The target's only tryptophan marks the middle of this site. It lies on a strand, with phenylalanines from two helices to one side and an acidic loop further off. The target is protease synthase and sporulation negative regulatory protein pai 1 from Companilactobacillus, and the chain shown may be one domain of it. The binder is a nanobody. Everything here is computed: no binder was made or tested, and every effect on binding is a prediction.

Target sequence: MENIIECKVSDVKELSEMSIKTFSETFAKDNTEKNMKEFLDGSYNVSALERELKDENSKFYFLIHDGDKAGYLKINLESNLVDLENILEIERIYLLKDYQNHGLGKSLMNYAQNMALDLHKDGICLGVWENNFKAQRFYARQGFKKVGAHDFNLGDSRQTDYTLLKKFAK

Starting nanobody: QVQLQESGGGLVQAGGSLRLSCAASGTTISNAELGWYRQAPGKEREFVATITPKGRTNYADSVKGRFTISRDNAKNTVYLQMNSLKPEDTAVYYCAVKYTGHFPLYYWGQGTQVTVSS

Numbering runs sequentially along each chain and follows no antibody scheme. In the starting model, the third binding loop (CDR3) does most of the work. Binder Phe103 packs on target Phe27 and Phe152, and binder Lys98 pairs with target Glu52 and Glu91. In CDR2, the side chain of binder Lys54 hydrogen-bonds to the target's backbone at Ser79, Val82 and Leu84. This design is the first current lead.

## Trial 1: His102Ile/Pro104Val

Both substitutions fall in CDR3. Binder His102 packs on target Trp129, and its backbone hydrogen-bonds to Tyr94 and Asp161. Binder Pro104 packs on target Phe39. With His102Ile/Pro104Val in place, the target is predicted to be engaged worse than by the current lead, which stays. The variant's modelled pose is too uncertain to read contacts from. One possible reason is that isoleucine puts a purely greasy side chain near acidic Asp161.

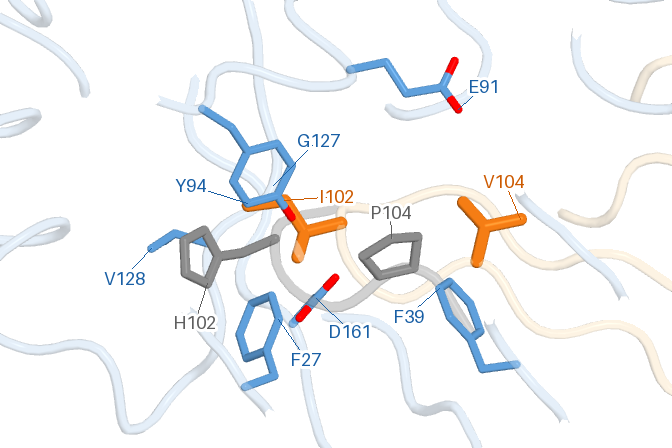
Binder substitutions His102Ile/Pro104Val, old side chains gray and new ones orange, near target residues (blue) including Phe27, Phe39 and Asp161. The close-ups each come from a single predicted structure, whose polar contacts are dashed; the text counts only contacts that most of the models share.

## Trial 2: Arg56Ser/Tyr107Phe

Binder Arg56, in CDR2, only grazes target Glu78. Binder Tyr107, in CDR3, hydrogen-bonds through its side chain to the backbone of target Asn153. Carrying Arg56Ser/Tyr107Phe, the binder is predicted to attach to the target less firmly, and the lead is unchanged. The new contacts can't be placed reliably. Phenylalanine lacks tyrosine's hydroxyl, so the loss of that hydrogen bond may contribute.

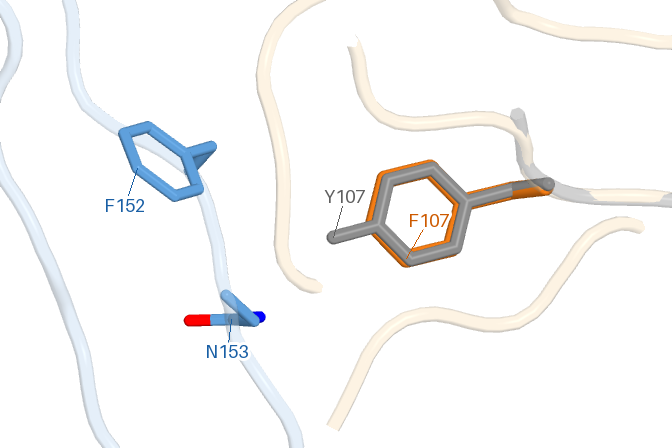
Binder substitution Tyr107Phe, with the variant laid onto the earlier design's pose, beside target Phe152 and Asn153.

## Trial 3: Thr52Ser/His102Leu

Binder Thr52, in CDR2, packs on target Asn80. His102 is still the residue against target Trp129, with its backbone bonded to Tyr94 and Asp161. With Thr52Ser/His102Leu in place, the binder appears in the modelling to underperform the current lead, which is kept. No trustworthy arrangement emerges for either new side chain. Leucine, like isoleucine, offers nothing polar near Asp161, which may count against it.

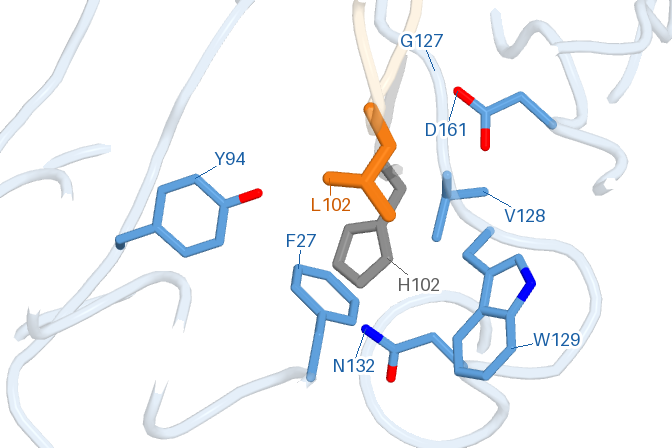
Binder substitution His102Leu near target residues including Tyr94, Trp129 and Asp161.

## Trial 4: His102Met/Pro104Phe

The same two CDR3 positions as in the first trial change again: His102, over target Trp129, and Pro104, against target Phe39. With His102Met/Pro104Phe, the binder is predicted to bind the target less avidly, and the lead stands. The model is again too unsure to show what the new residues touch. Phenylalanine is much bulkier than proline and may not fit, but the pair can't be separated.

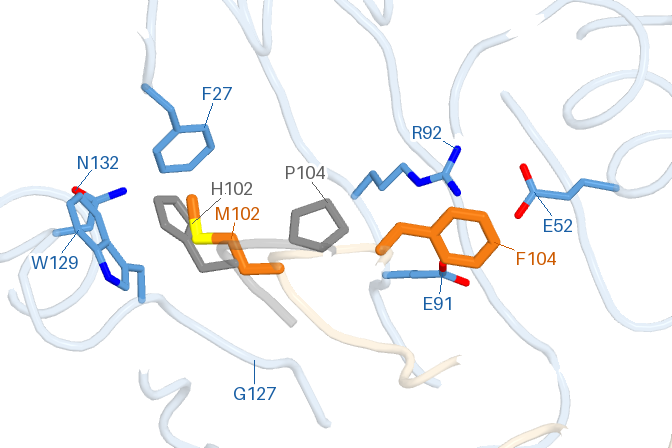
Binder substitutions His102Met/Pro104Phe near target residues including Phe27, Glu91 and Trp129.

## Trial 5: Pro53Arg

Binder Pro53, in CDR2, packs on target Asn80 at the edge of the acidic loop. With Pro53Arg in place, the target is predicted to be engaged better than by the current lead, so Pro53Arg is carried forward. Arg53 still packs on Asn80, its side chain hydrogen-bonds to the backbone of Leu81, and it forms a salt bridge with Asp83. Neighboring Lys54 now packs on Asp83 too. A positive charge facing an acidic loop is the likely reason, and no other edit shares the credit.

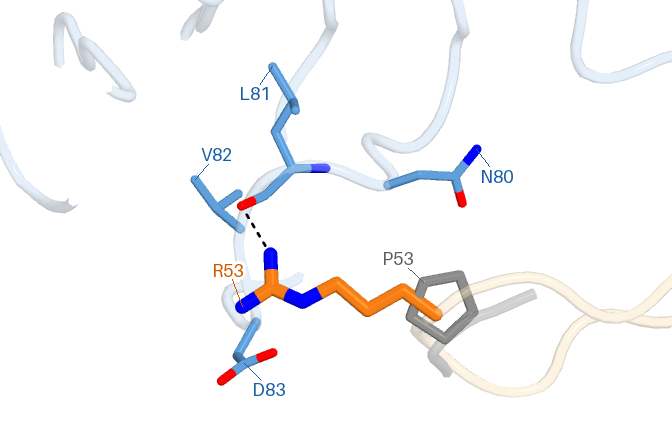
Binder substitution Pro53Arg near target Asn80, Leu81, Val82 and Asp83.

## Trial 6: Asn31Ser/Pro104Ala

In the new lead, binder Asn31, in CDR1, packs on target His150, and Pro104 packs on target Phe23 and Phe39. Carrying Asn31Ser/Pro104Ala, the binder is predicted to attach to the target much less firmly, and the lead holds. The modelled complex gives no dependable contacts. Both new side chains are smaller, so lost packing is a plausible cause, though its source can't be assigned.

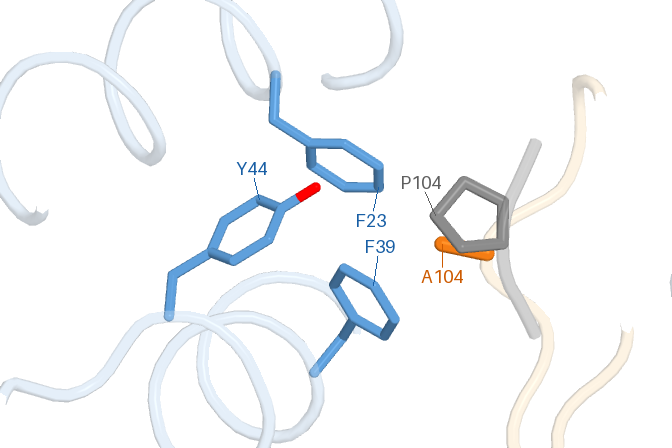
Binder substitution Pro104Ala, with the variant laid onto the earlier design's pose, near target Phe23, Phe39 and Tyr44.

## Trial 7: Tyr99Ser/Phe103Leu

Both residues are in CDR3. Binder Tyr99 packs on target Phe152, and Phe103 packs on target Phe27, Phe152 and Leu154. With Tyr99Ser/Phe103Leu in place, the binder appears in the modelling to match the current lead, which is retained. Ser99 has no lasting contact, while Leu103 packs on Phe23 and Phe27. Leucine is still greasy enough for a phenylalanine-lined pocket, which may offset some of the lost contact.

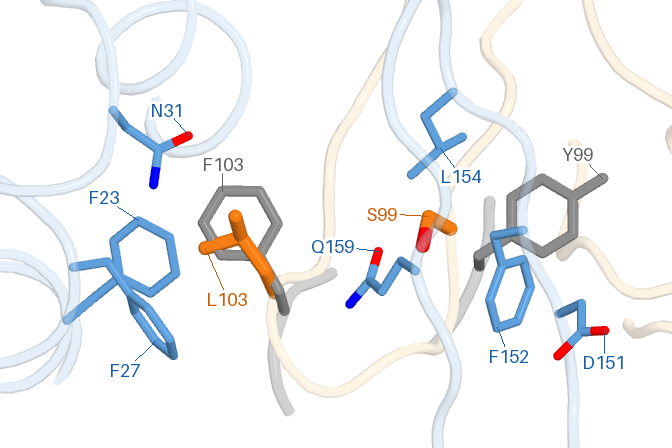
Binder substitutions Tyr99Ser/Phe103Leu near target residues including Phe23, Phe27, Phe152 and Leu154.

## Trial 8: Arg56Leu

Binder Arg56, in CDR2, makes only slight contact with target Asn57. With Arg56Leu, the binder is predicted to bind the target far less avidly, and the lead remains. This substitution stands alone, so the effect belongs to position 56. The lead's contacts there are too thin to explain so large a drop, and the variant's pose is unreliable. Loss of a positive charge near acidic residues is one possibility.

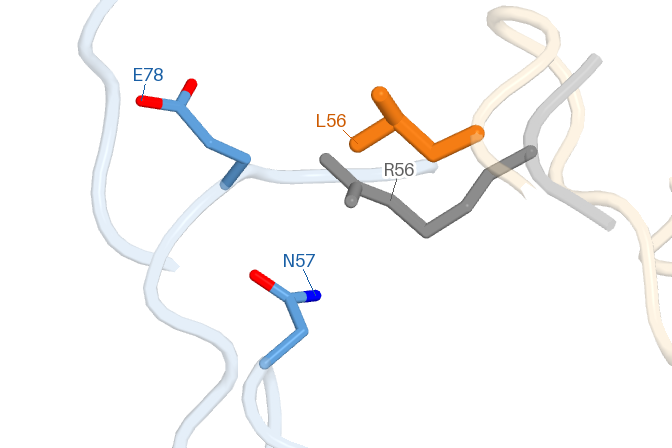
Binder substitution Arg56Leu near target Asn57 and Glu78.

## Trial 9: His102Arg/Tyr106Thr

In the lead, binder His102 packs on target Trp129, Phe152 and Asp161, and hydrogen-bonds to Asp161 through both backbone and side chain. Binder Tyr106, also in CDR3, lightly touches target Phe39 and Ser43. With His102Arg/Tyr106Thr in place, the target is predicted to be engaged worse than by the current lead, which stays. Arg102 gains a salt bridge with Asp161 and a hydrogen bond to Gln159, but Thr106 holds nothing steadily. The whole pose shifts, and Phe103 leaves Phe27. Arginine's size may cost more than its charge earns.

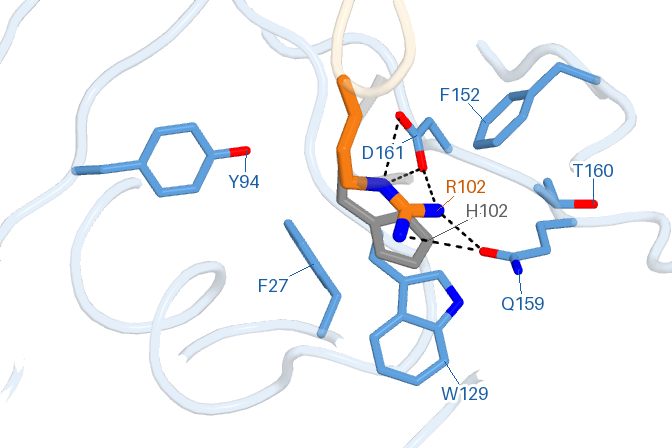
Binder substitution His102Arg near target residues including Trp129, Gln159 and Asp161.

## Trial 10: Arg56Lys/Leu105Trp

Binder Arg56 brushes target Asn57, and Leu105, in CDR3, packs on target Phe152, Asn153 and Leu154. Carrying Arg56Lys/Leu105Trp, the binder is predicted to attach to the target less firmly, so the lead is unchanged. The model doesn't settle on a clear pose. Lysine keeps the charge at 56, so tryptophan's extra bulk at 105 may be the problem, but the two remain entangled.

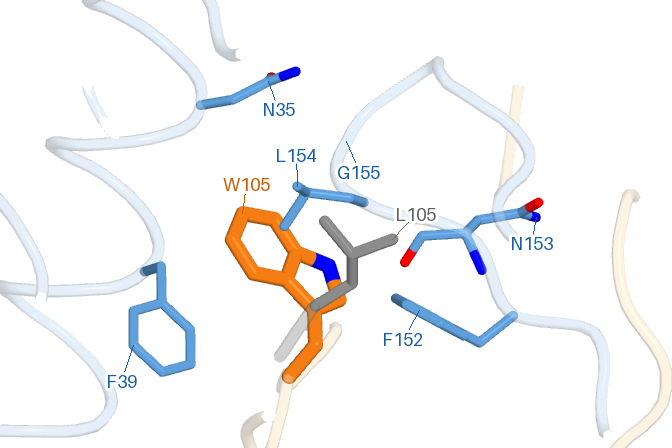
Binder substitution Leu105Trp near target residues including Phe39, Phe152, Asn153 and Leu154.

## Trial 11: Asn58Lys/Phe103Met

Binder Asn58, in CDR2, lightly touches target Arg51 and Asp55. Phe103 packs on target Phe27, Phe152 and Leu154. With Asn58Lys/Phe103Met in place, the binder appears in the modelling to match the current lead, which is kept. Met103 packs on Phe23, Phe39, Phe152 and Leu154, while Lys58 merely skims Glu78. The pose shifts, and Arg53 loses its salt bridge with Asp83. Methionine is another greasy side chain, which fits its acceptance among the phenylalanines.

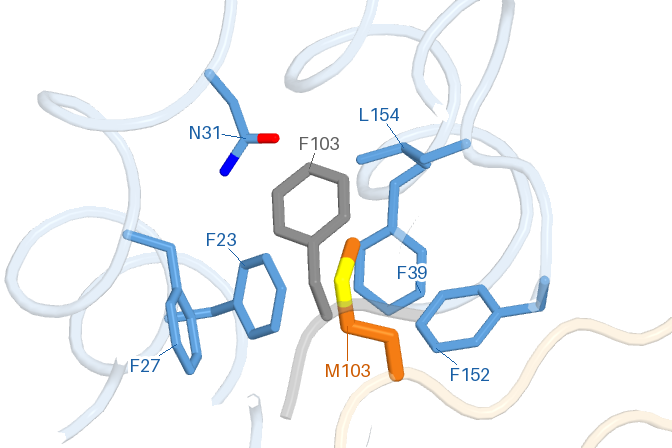
Binder substitution Phe103Met near target residues including Phe23, Phe27, Phe39 and Phe152.

## Trial 12: Phe103Glu/Tyr107Trp

Phe103 again sits against target Phe27, Phe152 and Leu154, and Tyr107's side chain hydrogen-bonds to the backbone of target Asn153. With Phe103Glu/Tyr107Trp, the binder may well bind the target less avidly, by the model's prediction, and the lead stands. Glu103 keeps only Phe27, and Trp107 packs on Asn153 without the hydrogen bond. A charged side chain is a poor match for a greasy pocket, though the change at 107 may also contribute.

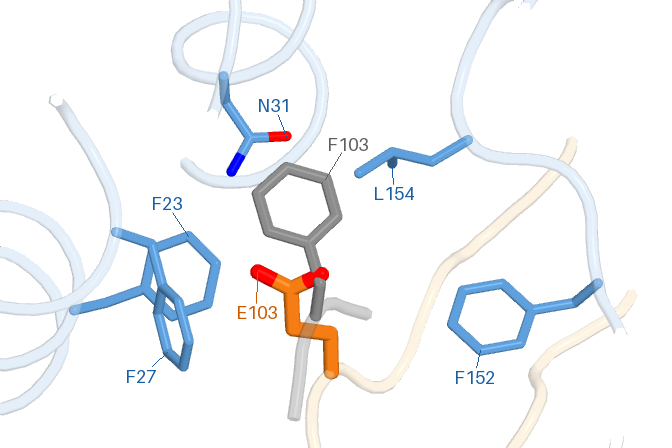
Binder substitution Phe103Glu near target residues including Phe23, Phe27, Phe152 and Leu154.

## Trial 13: Ala32Asn/His102Ser

Binder Ala32, in CDR1, has no steady contact with the target. His102 packs on target Trp129, Phe152 and Asp161, with backbone and side-chain hydrogen bonds to Asp161. With Ala32Asn/His102Ser in place, the target is predicted to be engaged better than by the current lead, and both substitutions are carried forward. Ser102 keeps both kinds of hydrogen bond to Asp161 and packs on Val128 and Trp129. Tyr99 gains a hydrogen bond to His150. Asn32 still touches nothing steadily. A small, polar side chain seems to suit position 102, but Asn32 can't be ruled out as a contributor.

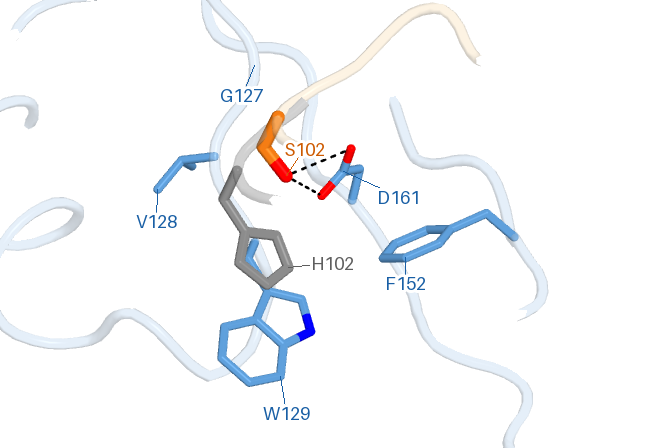
Binder substitution His102Ser near target residues including Val128, Trp129 and Asp161.

## Trial 14: Leu105Met/Tyr106His

In this lead, binder Leu105 packs on target Phe39, and Tyr106 packs on target Gly42 and Ser43. Carrying Leu105Met/Tyr106His, the binder is predicted to attach to the target less firmly, and the lead holds. Met105 still packs on Phe39, but His106 has no lasting contact. Lys54 also loses its hydrogen bonds to the backbone of Ser79 and Val82. Histidine is smaller than tyrosine, which may explain the lost packing at 106.

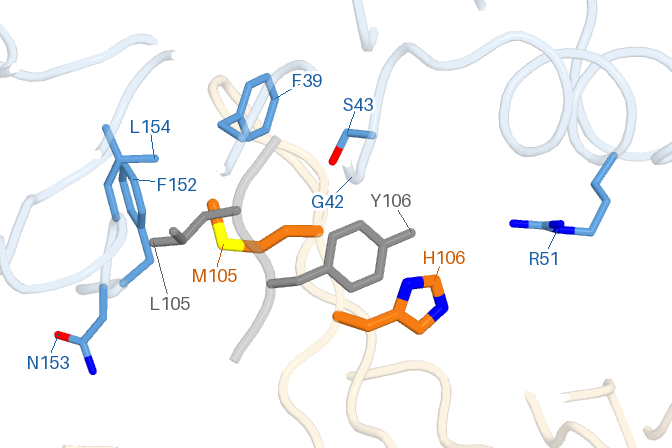
Binder substitutions Leu105Met/Tyr106His near target residues including Phe39, Gly42, Ser43 and Phe152.

## Trial 15: Gly26Asp/Leu105Val

Binder Gly26, in CDR1, grazes target Asn153, and Leu105 packs on target Phe39. With Gly26Asp/Leu105Val in place, the binder appears in the modelling to underperform the current lead, which stays. Asp26 finds no steady partner, and Val105 only lightly meets Phe152 and Asn153. Valine is shorter than leucine and probably fills the space less well, though Asp26 may share the blame.

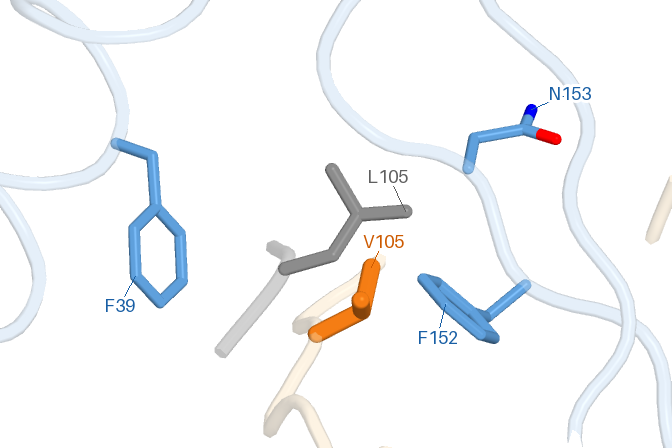
Binder substitution Leu105Val near target Phe39, Phe152 and Asn153.

## Trial 16: Leu105Arg

Leu105 packs on target Phe39, and this time it changes alone. With Leu105Arg, the binder is predicted to bind the target less avidly, and the lead is unchanged. Arg105 still packs on Phe39, and its side chain gains a hydrogen bond to the backbone of Asn153. Elsewhere, Arg56 loses its salt bridge with Asp55. Placing a charge against greasy Phe39 is a likely cost that the new hydrogen bond doesn't repay.

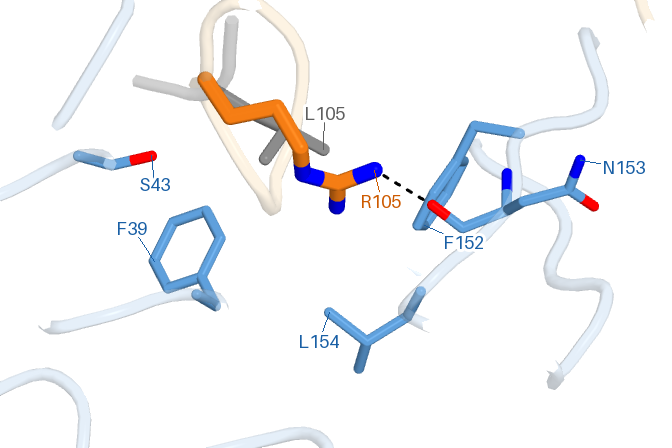
Binder substitution Leu105Arg, with the old binder laid onto the new pose, near target residues including Phe39, Phe152 and Asn153.

## Trial 17: Leu34Pro/Phe103Leu

Binder Leu34, in CDR1, has no steady contact with the target. Phe103 packs on target Phe23, Phe27, Phe39, Trp129 and Phe152. With Leu34Pro/Phe103Leu in place, the target is predicted to be engaged far better than by the current lead, and both substitutions are carried forward. Leu103 packs on the same five residues, and Pro34 touches nothing steadily. Gly26 gains a backbone hydrogen bond to Asn153, and Lys54 gains a salt bridge with Glu85. These gains don't fully explain so large an effect, and the two substitutions can't be separated.

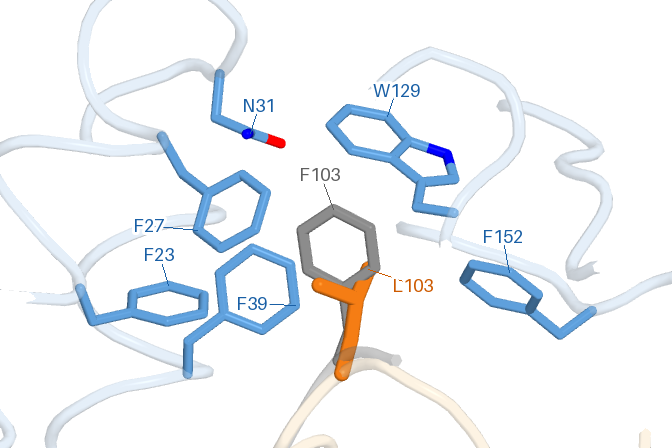
Binder substitution Phe103Leu near target residues including Phe23, Phe27, Phe39, Trp129 and Phe152.

## The final design

The best design overall is the one from trial 17. It carries Ala32Asn, Leu34Pro, Pro53Arg, His102Ser and Phe103Leu, and is predicted to bind far better than the starting nanobody.

Final nanobody: QVQLQESGGGLVQAGGSLRLSCAASGTTISNNEPGWYRQAPGKEREFVATITRKGRTNYADSVKGRFTISRDNAKNTVYLQMNSLKPEDTAVYYCAVKYTGSLPLYYWGQGTQVTVSS

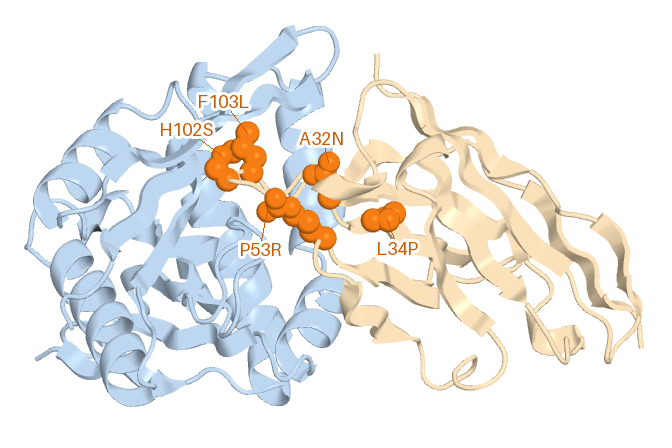
The whole final complex, with the target pale blue, the binder pale orange, and side chains that differ from the start shown as orange spheres.

## What this target wants from a binder

The predictions favor positive charge in CDR2, facing the target's acidic loop. Arg53 has the clearest support, because it was tested alone: it reaches Asp83 while Lys54 reaches Asp83 and Glu85. Arg56 also looks worth keeping. Leucine there is predicted to be very costly, and serine and lysine fared worse in pairs.

In CDR3, position 103 calls for a greasy side chain among Phe23, Phe27, Phe39 and Phe152. Leucine and methionine are both tolerated in pairs, while glutamate came with a loss. Leucine's part in the final gain is unsettled, since Pro34 arrived with it.

Position 102 seems to want something small and polar beside Trp129 and Asp161. Serine came with a gain, while isoleucine, leucine, methionine and arginine all came with losses, each alongside another edit.

Leucine is favored at 105: arginine alone is predicted to hurt, and tryptophan, methionine and valine fared no better in company. Pro104, Tyr106 and Tyr107 are best left alone, because every pair that altered them lost ground. The main things to avoid are charge against the phenylalanines, bulk or grease at 102, and loss of positive charge in CDR2.